User: The target is F0F1 ATP synthase subunit epsilon from Metamycoplasma.

Target sequence: MAKLFNITINTPDGLYLDEDIQIATFKTSQGYKGIMANATEFTAAIIPSKLILKYGDNTEKIYYVGTGIIHFKDNYMSIIINEISLTPLQKIKFEENEEAKKYSIIEQFSIKRNLIK

Starting minibinder: DEEIEEFIKKLNVKEVLGIYSVEVLVEDKEEIKPVLINFAKPVAKKQAEKYKKEKKFPEIYVYILEEEDDDDKDKITLTAIIVAKDEDEDEDN

Predicted starting complex, target first:
């Protein structure tokens, strides 16, 4: 019996996919990783590669992805990714000339309070 | 998340356009934070384009918050908050 976990994938256009799967295989800077249900929590950056989803009936789908972040906790996998397609991405590279100047006020705050002890 | 809600309230924003949070190990922060920022930028751009269709030009800000957990100091939460603030043009005057 295959144990399943939920995966969601969000792109800048919104929610792309929300499904229950058996195994997710993806590439990080440290190589490919395969994640099954009940894996321990992690967060990693995804680099351009294939994202392979294996379903409970053992069918597989292959997605071609750009860069993003994957988080897994408590059998919930959340991916935010800049580009995803069922066909190979000829130019997976994120466009660096997107002007951050209109969005240039990137303020970084450290919130160190734990008011509820 | 009370800290994020309190932070957003202080901003006095027109609209919250997106909130994206990830928990990371502190040692991975410098790898993950740029990726989160690079995801938030196109989200902000698409929202700016939606406003432009309505002939509106709010200022759109991306805030990156780091939240520490006193109970688990090996982890932090990185949050990208995308907001629209009132337009500087004073169109309603």
């Amino acid at each position: 019996m295959a144990k399943l976990f939920n995966i969601t994938i969000n792109t800048p256009d919104g929610l792309y996919l929300d499904e229950d799967i058996q195994i997710a295989t993806f590439k990080t800077s440290q190589g490919y990783k395969g994640i099954m249900a009940n894996a321990t929590e992690f967060t990693a950056a995804i680099i351009p590669s294939k994202l392979i989803l294996k379903y409970g009936d053992n069918t597989e789908k292959i997605y071609y992805v750009g860069t993003g972040i994957i988080h897994f906790k408590d059998n919930y996998m959340s991916i935010i990714i800049n580009e995803i397609s069922l066909t190979p991405l000829q130019k997976i590279k994120f466009e660096e000339n997107e002007e951050a100047k209109k969005y240039s006020i990137i303020e970084q705050f450290s919130i160190k309070r734990n008011l509820i002890k | 998340d009370e800290e994020i809600e309190e932070f957003i309230k202080k901003l006095n924003v027109k609209e919250v356009l997106g909130i994206y949070s990830v928990e990371v190990l502190v040692e991975d922060k410098e790898e993950i934070k740029p990726v989160l920022i690079n995801f938030a930028k196109p989200v902000a751009k698409k929202q700016a384009e939606k406003y432009k269709k309505e002939k509106k030009f709010p200022e759109i800000y991306v805030y990156i918050l780091e939240e520490e957990d006193d109970d688990d100091k090996d982890k932090i939460t990185l949050t990208a908050i995308i907001v629209a603030k009132d337009e500087d043009e004073d169109e309603d005057n």

Reply: The structures and the direction of each binding change come from computation, and no measurement confirms them.

User: The first candidate edits the binder from K to M at position 46 and E to P at position 68. What happens?

Reply: Predicted binding is weaker, so the starting design remains the template. K46, in the binder's second helix, lies against target P12 and forms a salt bridge with D13, which methionine cannot do. Proline also suits the second strand poorly, lacking a backbone NH. Either could matter, but the candidate has no reliable placement to inspect.

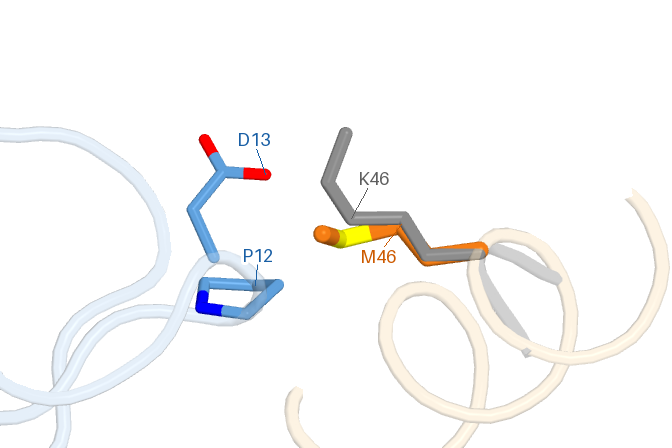
K to M at position 46 near target P12 and D13, overlaid on the earlier pose, with the old side chain gray, the new orange and target residues blue. Dashes in these pictures mark polar contacts in a single prediction; the text follows the consensus of the predictions, so the two can differ.

User: What about D to T at position 70 and K to H at position 75?

Reply: Predicted binding is much stronger, and this becomes the template. In the third strand, K75 pairs with target E41 but sits near the like charge of target K73. Histidine hydrogen-bonds to E41 and may ease that repulsion. The loop residue T70 only grazes target R113, while binder E23 shifts its backbone bond from target T43 to H71. Neither edit can be credited alone.

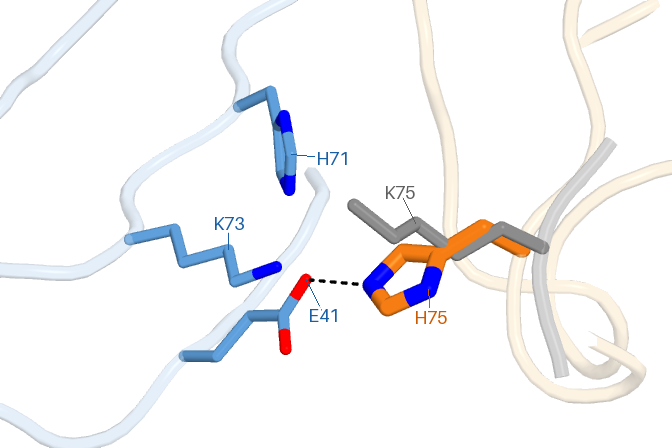
K to H at position 75 with target E41, H71 and K73, the old binder overlaid on the new pose.

User: And L to H at position 25 with D to N at position 69?

Reply: The pair is expected to hurt badly, and no dependable pose emerges. L25, in the first strand, rests on target E41, F42 and T43, whereas the loop residue D69 hardly reaches target R113. Replacing that nonpolar leucine with a polar ring seems the likelier cause.

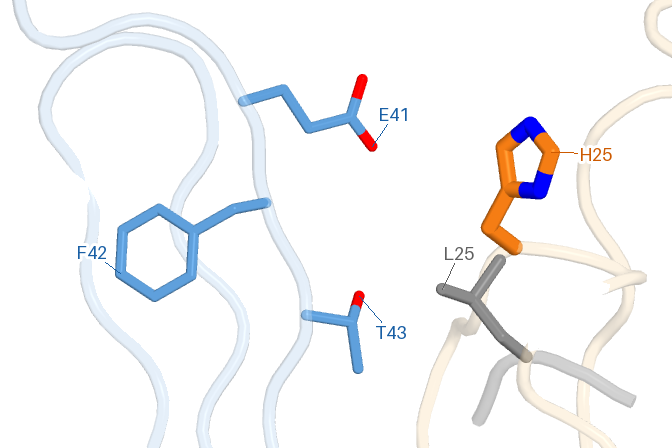
L to H at position 25 beside target E41, F42 and T43.

User: How do S to Y at position 21 and L to M at position 36 fare?

Reply: Predicted binding is far weaker. Tyrosine in the first strand only brushes target I80, as serine does. Methionine in the second helix keeps leucine's contact with target I69 and also reaches I80. These contacts do not explain the loss.

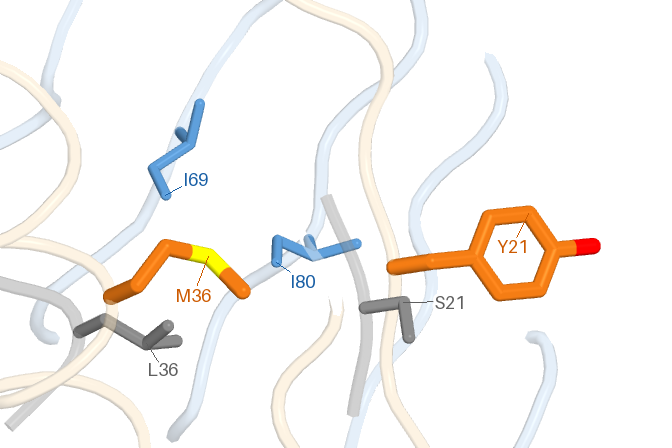
L to M at position 36 and S to Y at position 21, with target I69 and I80.

User: What comes of E to Q at position 23 and H to S at position 75?

Reply: Together they are expected to hurt considerably. Q23 still touches target H71 but loses the backbone hydrogen bond, and the short serine gives up histidine's bond to target E41. New contacts, binder F57 with target K102 and binder D72 with target K73, apparently do not compensate.

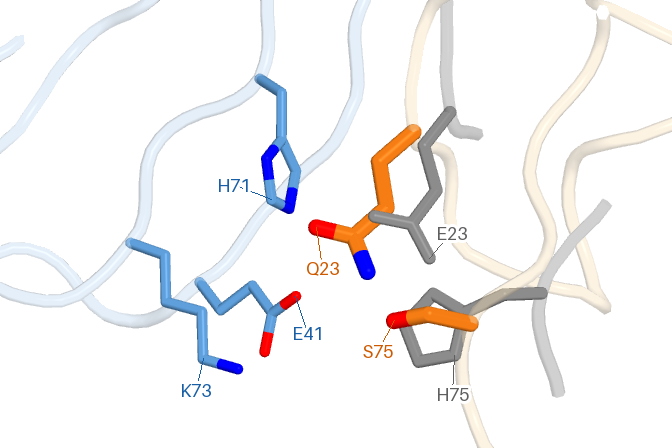
E to Q at position 23 and H to S at position 75, with target E41, H71 and K73.

User: Suppose the edits are E to K at position 3 and K to R at position 33.

Reply: Predicted binding is weaker. In the first helix, K3 keeps the contact with target I111 and adds R113, while R33 in the second helix settles against target Q108. Extra contact need not be favorable: lysine beside R113 may bring repulsion.

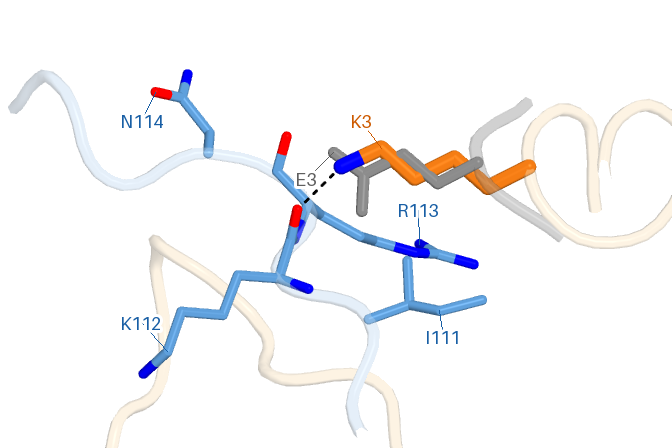
E to K at position 3 near target I111, K112, R113 and N114.

User: What about Y to S at position 20, V to F at position 35, K to R at position 45 and E to K at position 66?

Reply: This set is expected to hurt greatly, and its placement is uncertain. In the template, Y20 covers target P12, V35 fits against target A45 and I69, and E66 makes backbone bonds with target F109 and I111; K45 has no lasting contact. Serine may leave a gap and phenylalanine may crowd its site, but the effects cannot be separated.

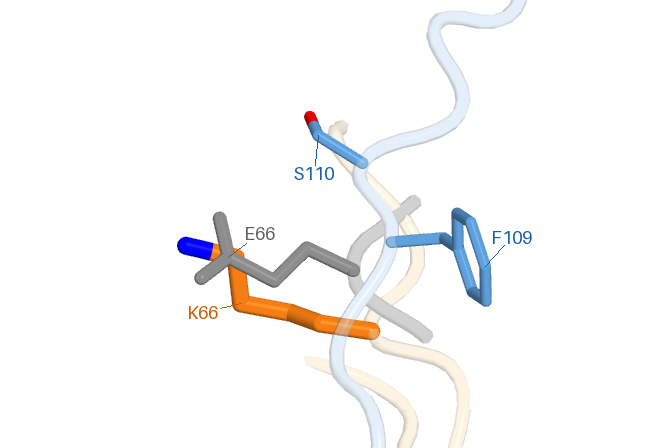
E to K at position 66 near target F109 and S110, overlaid on the earlier pose.

User: And L to Q at position 25, E to Q at position 59, H to F at position 75 and E to Q at position 87?

Reply: Predicted binding is much weaker, without a trustworthy pose. Binder E59 and E87 have no stable target contacts, so suspicion falls on the other edits. Glutamine makes position 25 polar, and phenylalanine cannot reproduce histidine's hydrogen bond to target E41.

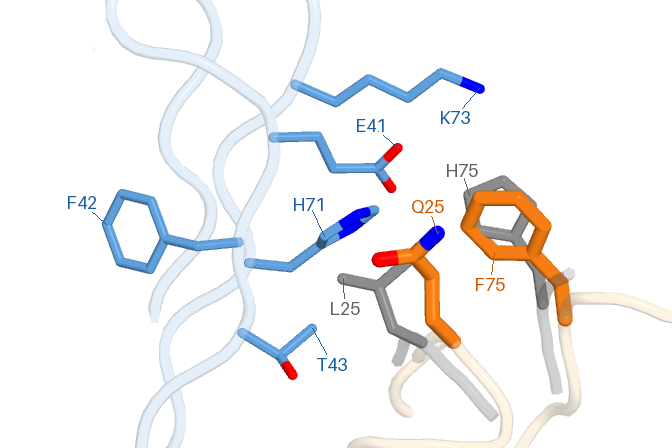
L to Q at position 25 and H to F at position 75, overlaid on the earlier pose, with target E41, F42, T43, H71 and K73.

User: How about L to R at position 36 and I to Y at position 64?

Reply: These are expected to hurt severely, leaving the pose unresolved. Arginine puts a charge where L36 meets the nonpolar target I69. I64 pairs with target E107 and F109 through its backbone, so tyrosine could keep those bonds in principle, though its bulk might disturb the strand.

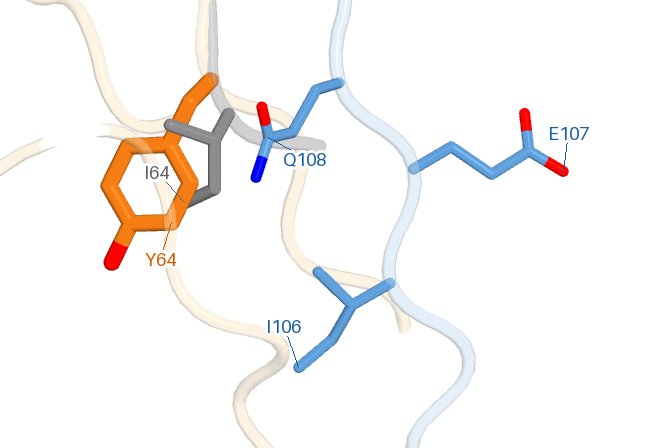
I to Y at position 64 near target I106, E107 and Q108, overlaid on the earlier pose.

User: What follows from L to D at position 25, E to L at position 67, H to K at position 75 and E to D at position 89?

Reply: Predicted binding is far weaker, with no convincing placement. Aspartate puts a negative charge where L25 meets target E41, a plausible mismatch. The edits also remove an acid touching target R113 and the histidine bonded to E41, so blame is uncertain. Binder E89 has no consistent contact.

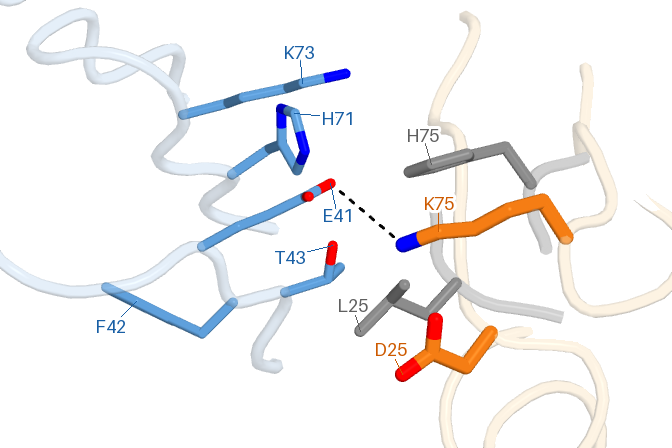
H to K at position 75 and L to D at position 25, with target E41, F42, T43, H71 and K73.

User: And E to W at position 68 with H to N at position 75?

Reply: Predicted binding is about the same, and the template stays. Tryptophan trades the salt bridge with target K112 for contact along that lysine, keeping the backbone bond to target R113 but not to I111. Asparagine hydrogen-bonds to target E41 and K73. Both look like workable substitutes, though a gain could mask a loss.

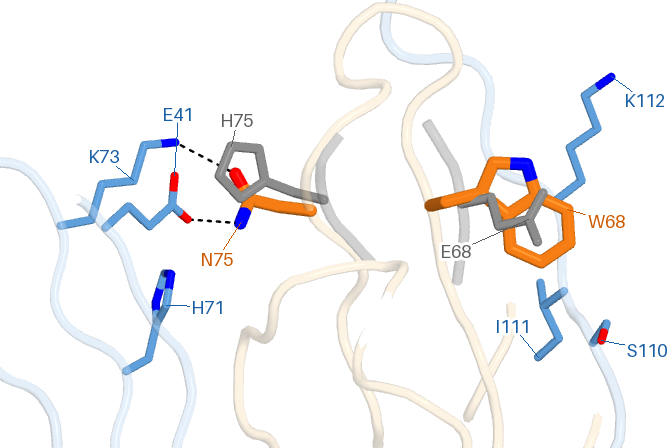
E to W at position 68 and H to N at position 75, with target E41, H71, K73, S110, I111 and K112.

User: What about E to W at position 3 and L to D at position 25?

Reply: The combination is expected to hurt badly and yields no reliable pose. Tryptophan adds bulk where E3 meets target I111, and aspartate again replaces the leucine beside target E41. Every candidate so far that makes position 25 polar fares poorly, although always alongside other edits.

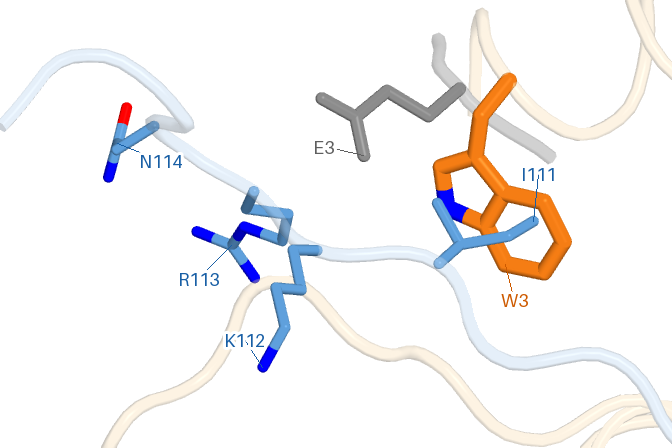
E to W at position 3 near target I111, K112, R113 and N114, overlaid on the earlier pose.

User: How do K to R at position 41, P to R at position 42, E to K at position 49 and E to N at position 59 fare?

Reply: Predicted binding is stronger, making this the template. In the second helix, R41 gains a salt bridge with target E107. Where proline only skims target N82, R42 lies against P12 and N82 and pairs with E83. N59 newly hydrogen-bonds to target S104 and touches I106, while K49 just reaches target E96. Matching the target's acids plausibly helps, but the pose also shifts, returning binder E23 to target T43.

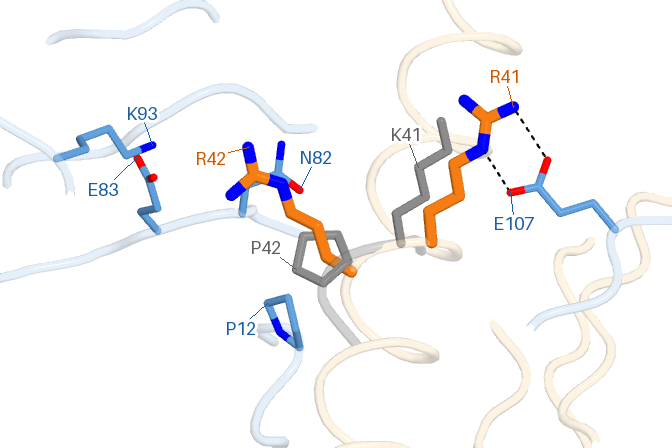
P to R at position 42 and K to R at position 41, with target P12, N82, E83, K93 and E107, the old binder overlaid on the new pose.

User: And E to H at position 23 with N to L at position 59?

Reply: Predicted binding is essentially unchanged, so the template is kept. Histidine retains the backbone bond to target T43 and replaces repulsion from E41 with a hydrogen bond, but gives up the salt bridge to K73. Leucine touches target S104 without bonding to it. The gains and losses may cancel.

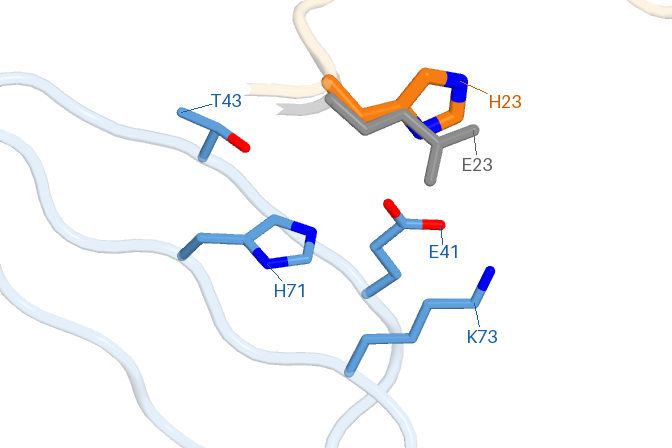
E to H at position 23 among target E41, T43, H71 and K73.

User: What happens with E to M at position 31 and E to A at position 68?

Reply: They are expected to hurt substantially. M31, in the second helix, keeps the contact with target A45, but alanine abandons the salt bridge with target K112. Since tryptophan appears tolerated there, losing contact with K112 may matter more than losing charge. Binder E23 and V24 also let go of target T43.

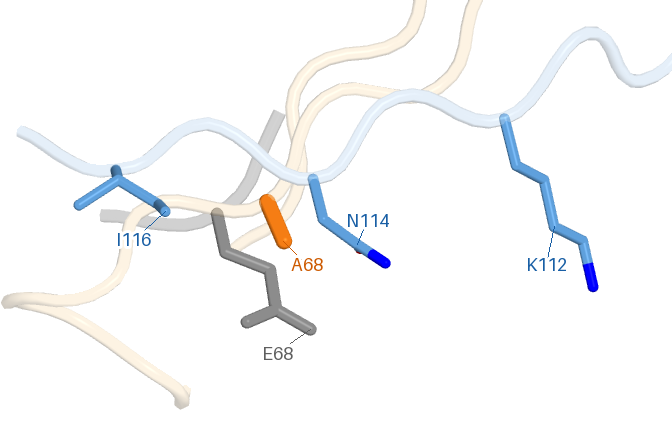
E to A at position 68 near target K112, N114 and I116.

User: How about F to L at position 7, I to Q at position 37, V to I at position 43 and A to G at position 48?

Reply: Predicted binding is weaker. Position 7 stays clear of the target, and I43 keeps valine's contact with target P12. Q37 still meets target F109, but with a polar side chain, and G48 largely loses alanine's contact with target Y103. Poorer nonpolar packing could be responsible, as could glycine loosening the second helix.

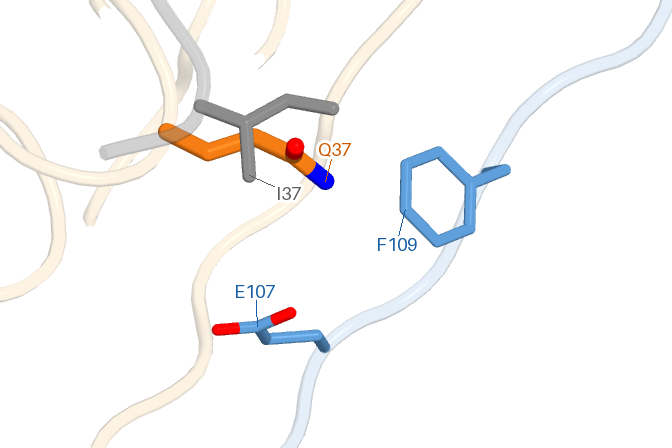
I to Q at position 37 beside target E107 and F109.

User: And V to L at position 24 with H to K at position 75?

Reply: The pair is expected to help and becomes the template. Leucine keeps valine's contact with target T43, which binder I32 also reaches as the pose shifts. H75 has only slight contact with target E41 in the preceding template, and lysine restores a salt bridge, despite nearby target K73. Binder R41 loses its bridge to target E107. Lysine also features in poorer designs, so its value probably depends on its surroundings.

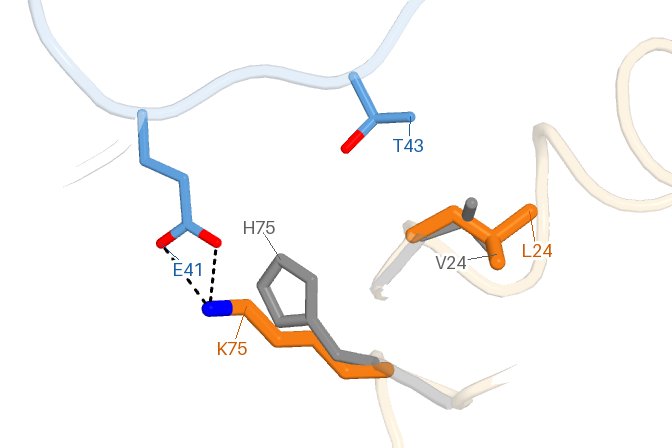
V to L at position 24 and H to K at position 75, with target E41 and T43.

User: Which design is best overall, and what does this target want?

Reply: The best is this latest template: DEEIEEFIKKLNVKEVLGIYSVELLVEDKEEIKPVLINFARRVAKKQAKKYKKEKKFPNIYVYILEEEDTDDKDKITLTAIIVAKDEDEDEDN

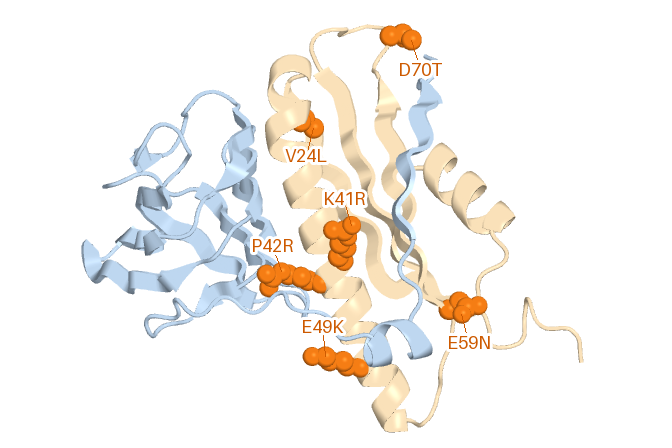
The whole final complex, target pale blue and binder pale orange, with side chains that differ from the start as orange spheres.

Its predicted binding is much stronger than the start's, with a confidently modelled interface. It carries L24, R41, R42, K49, N59 and T70, with position 75 back at lysine.

The predictions favor nonpolar binder residues at the center: V22, I32, V35 and L36 around target I69, L24 against target T43, and F39 and V43 by target P12. Binder I60, V62, I64 and E66 pair through their backbones with target I105, E107, F109 and I111, so that stretch needs strand-compatible residues.

Around this center they favor complementary charges: binder R42 with target E83, K46 with D13, and E68 with K112. Position 75 seems to need a side chain that can bond to target E41, with lysine, histidine or asparagine serving in different settings.

They disfavor candidates with polar residues at 25, arginine or methionine at 36, or proline or alanine at 68. Because edits always come in groups, each of these preferences remains an inference.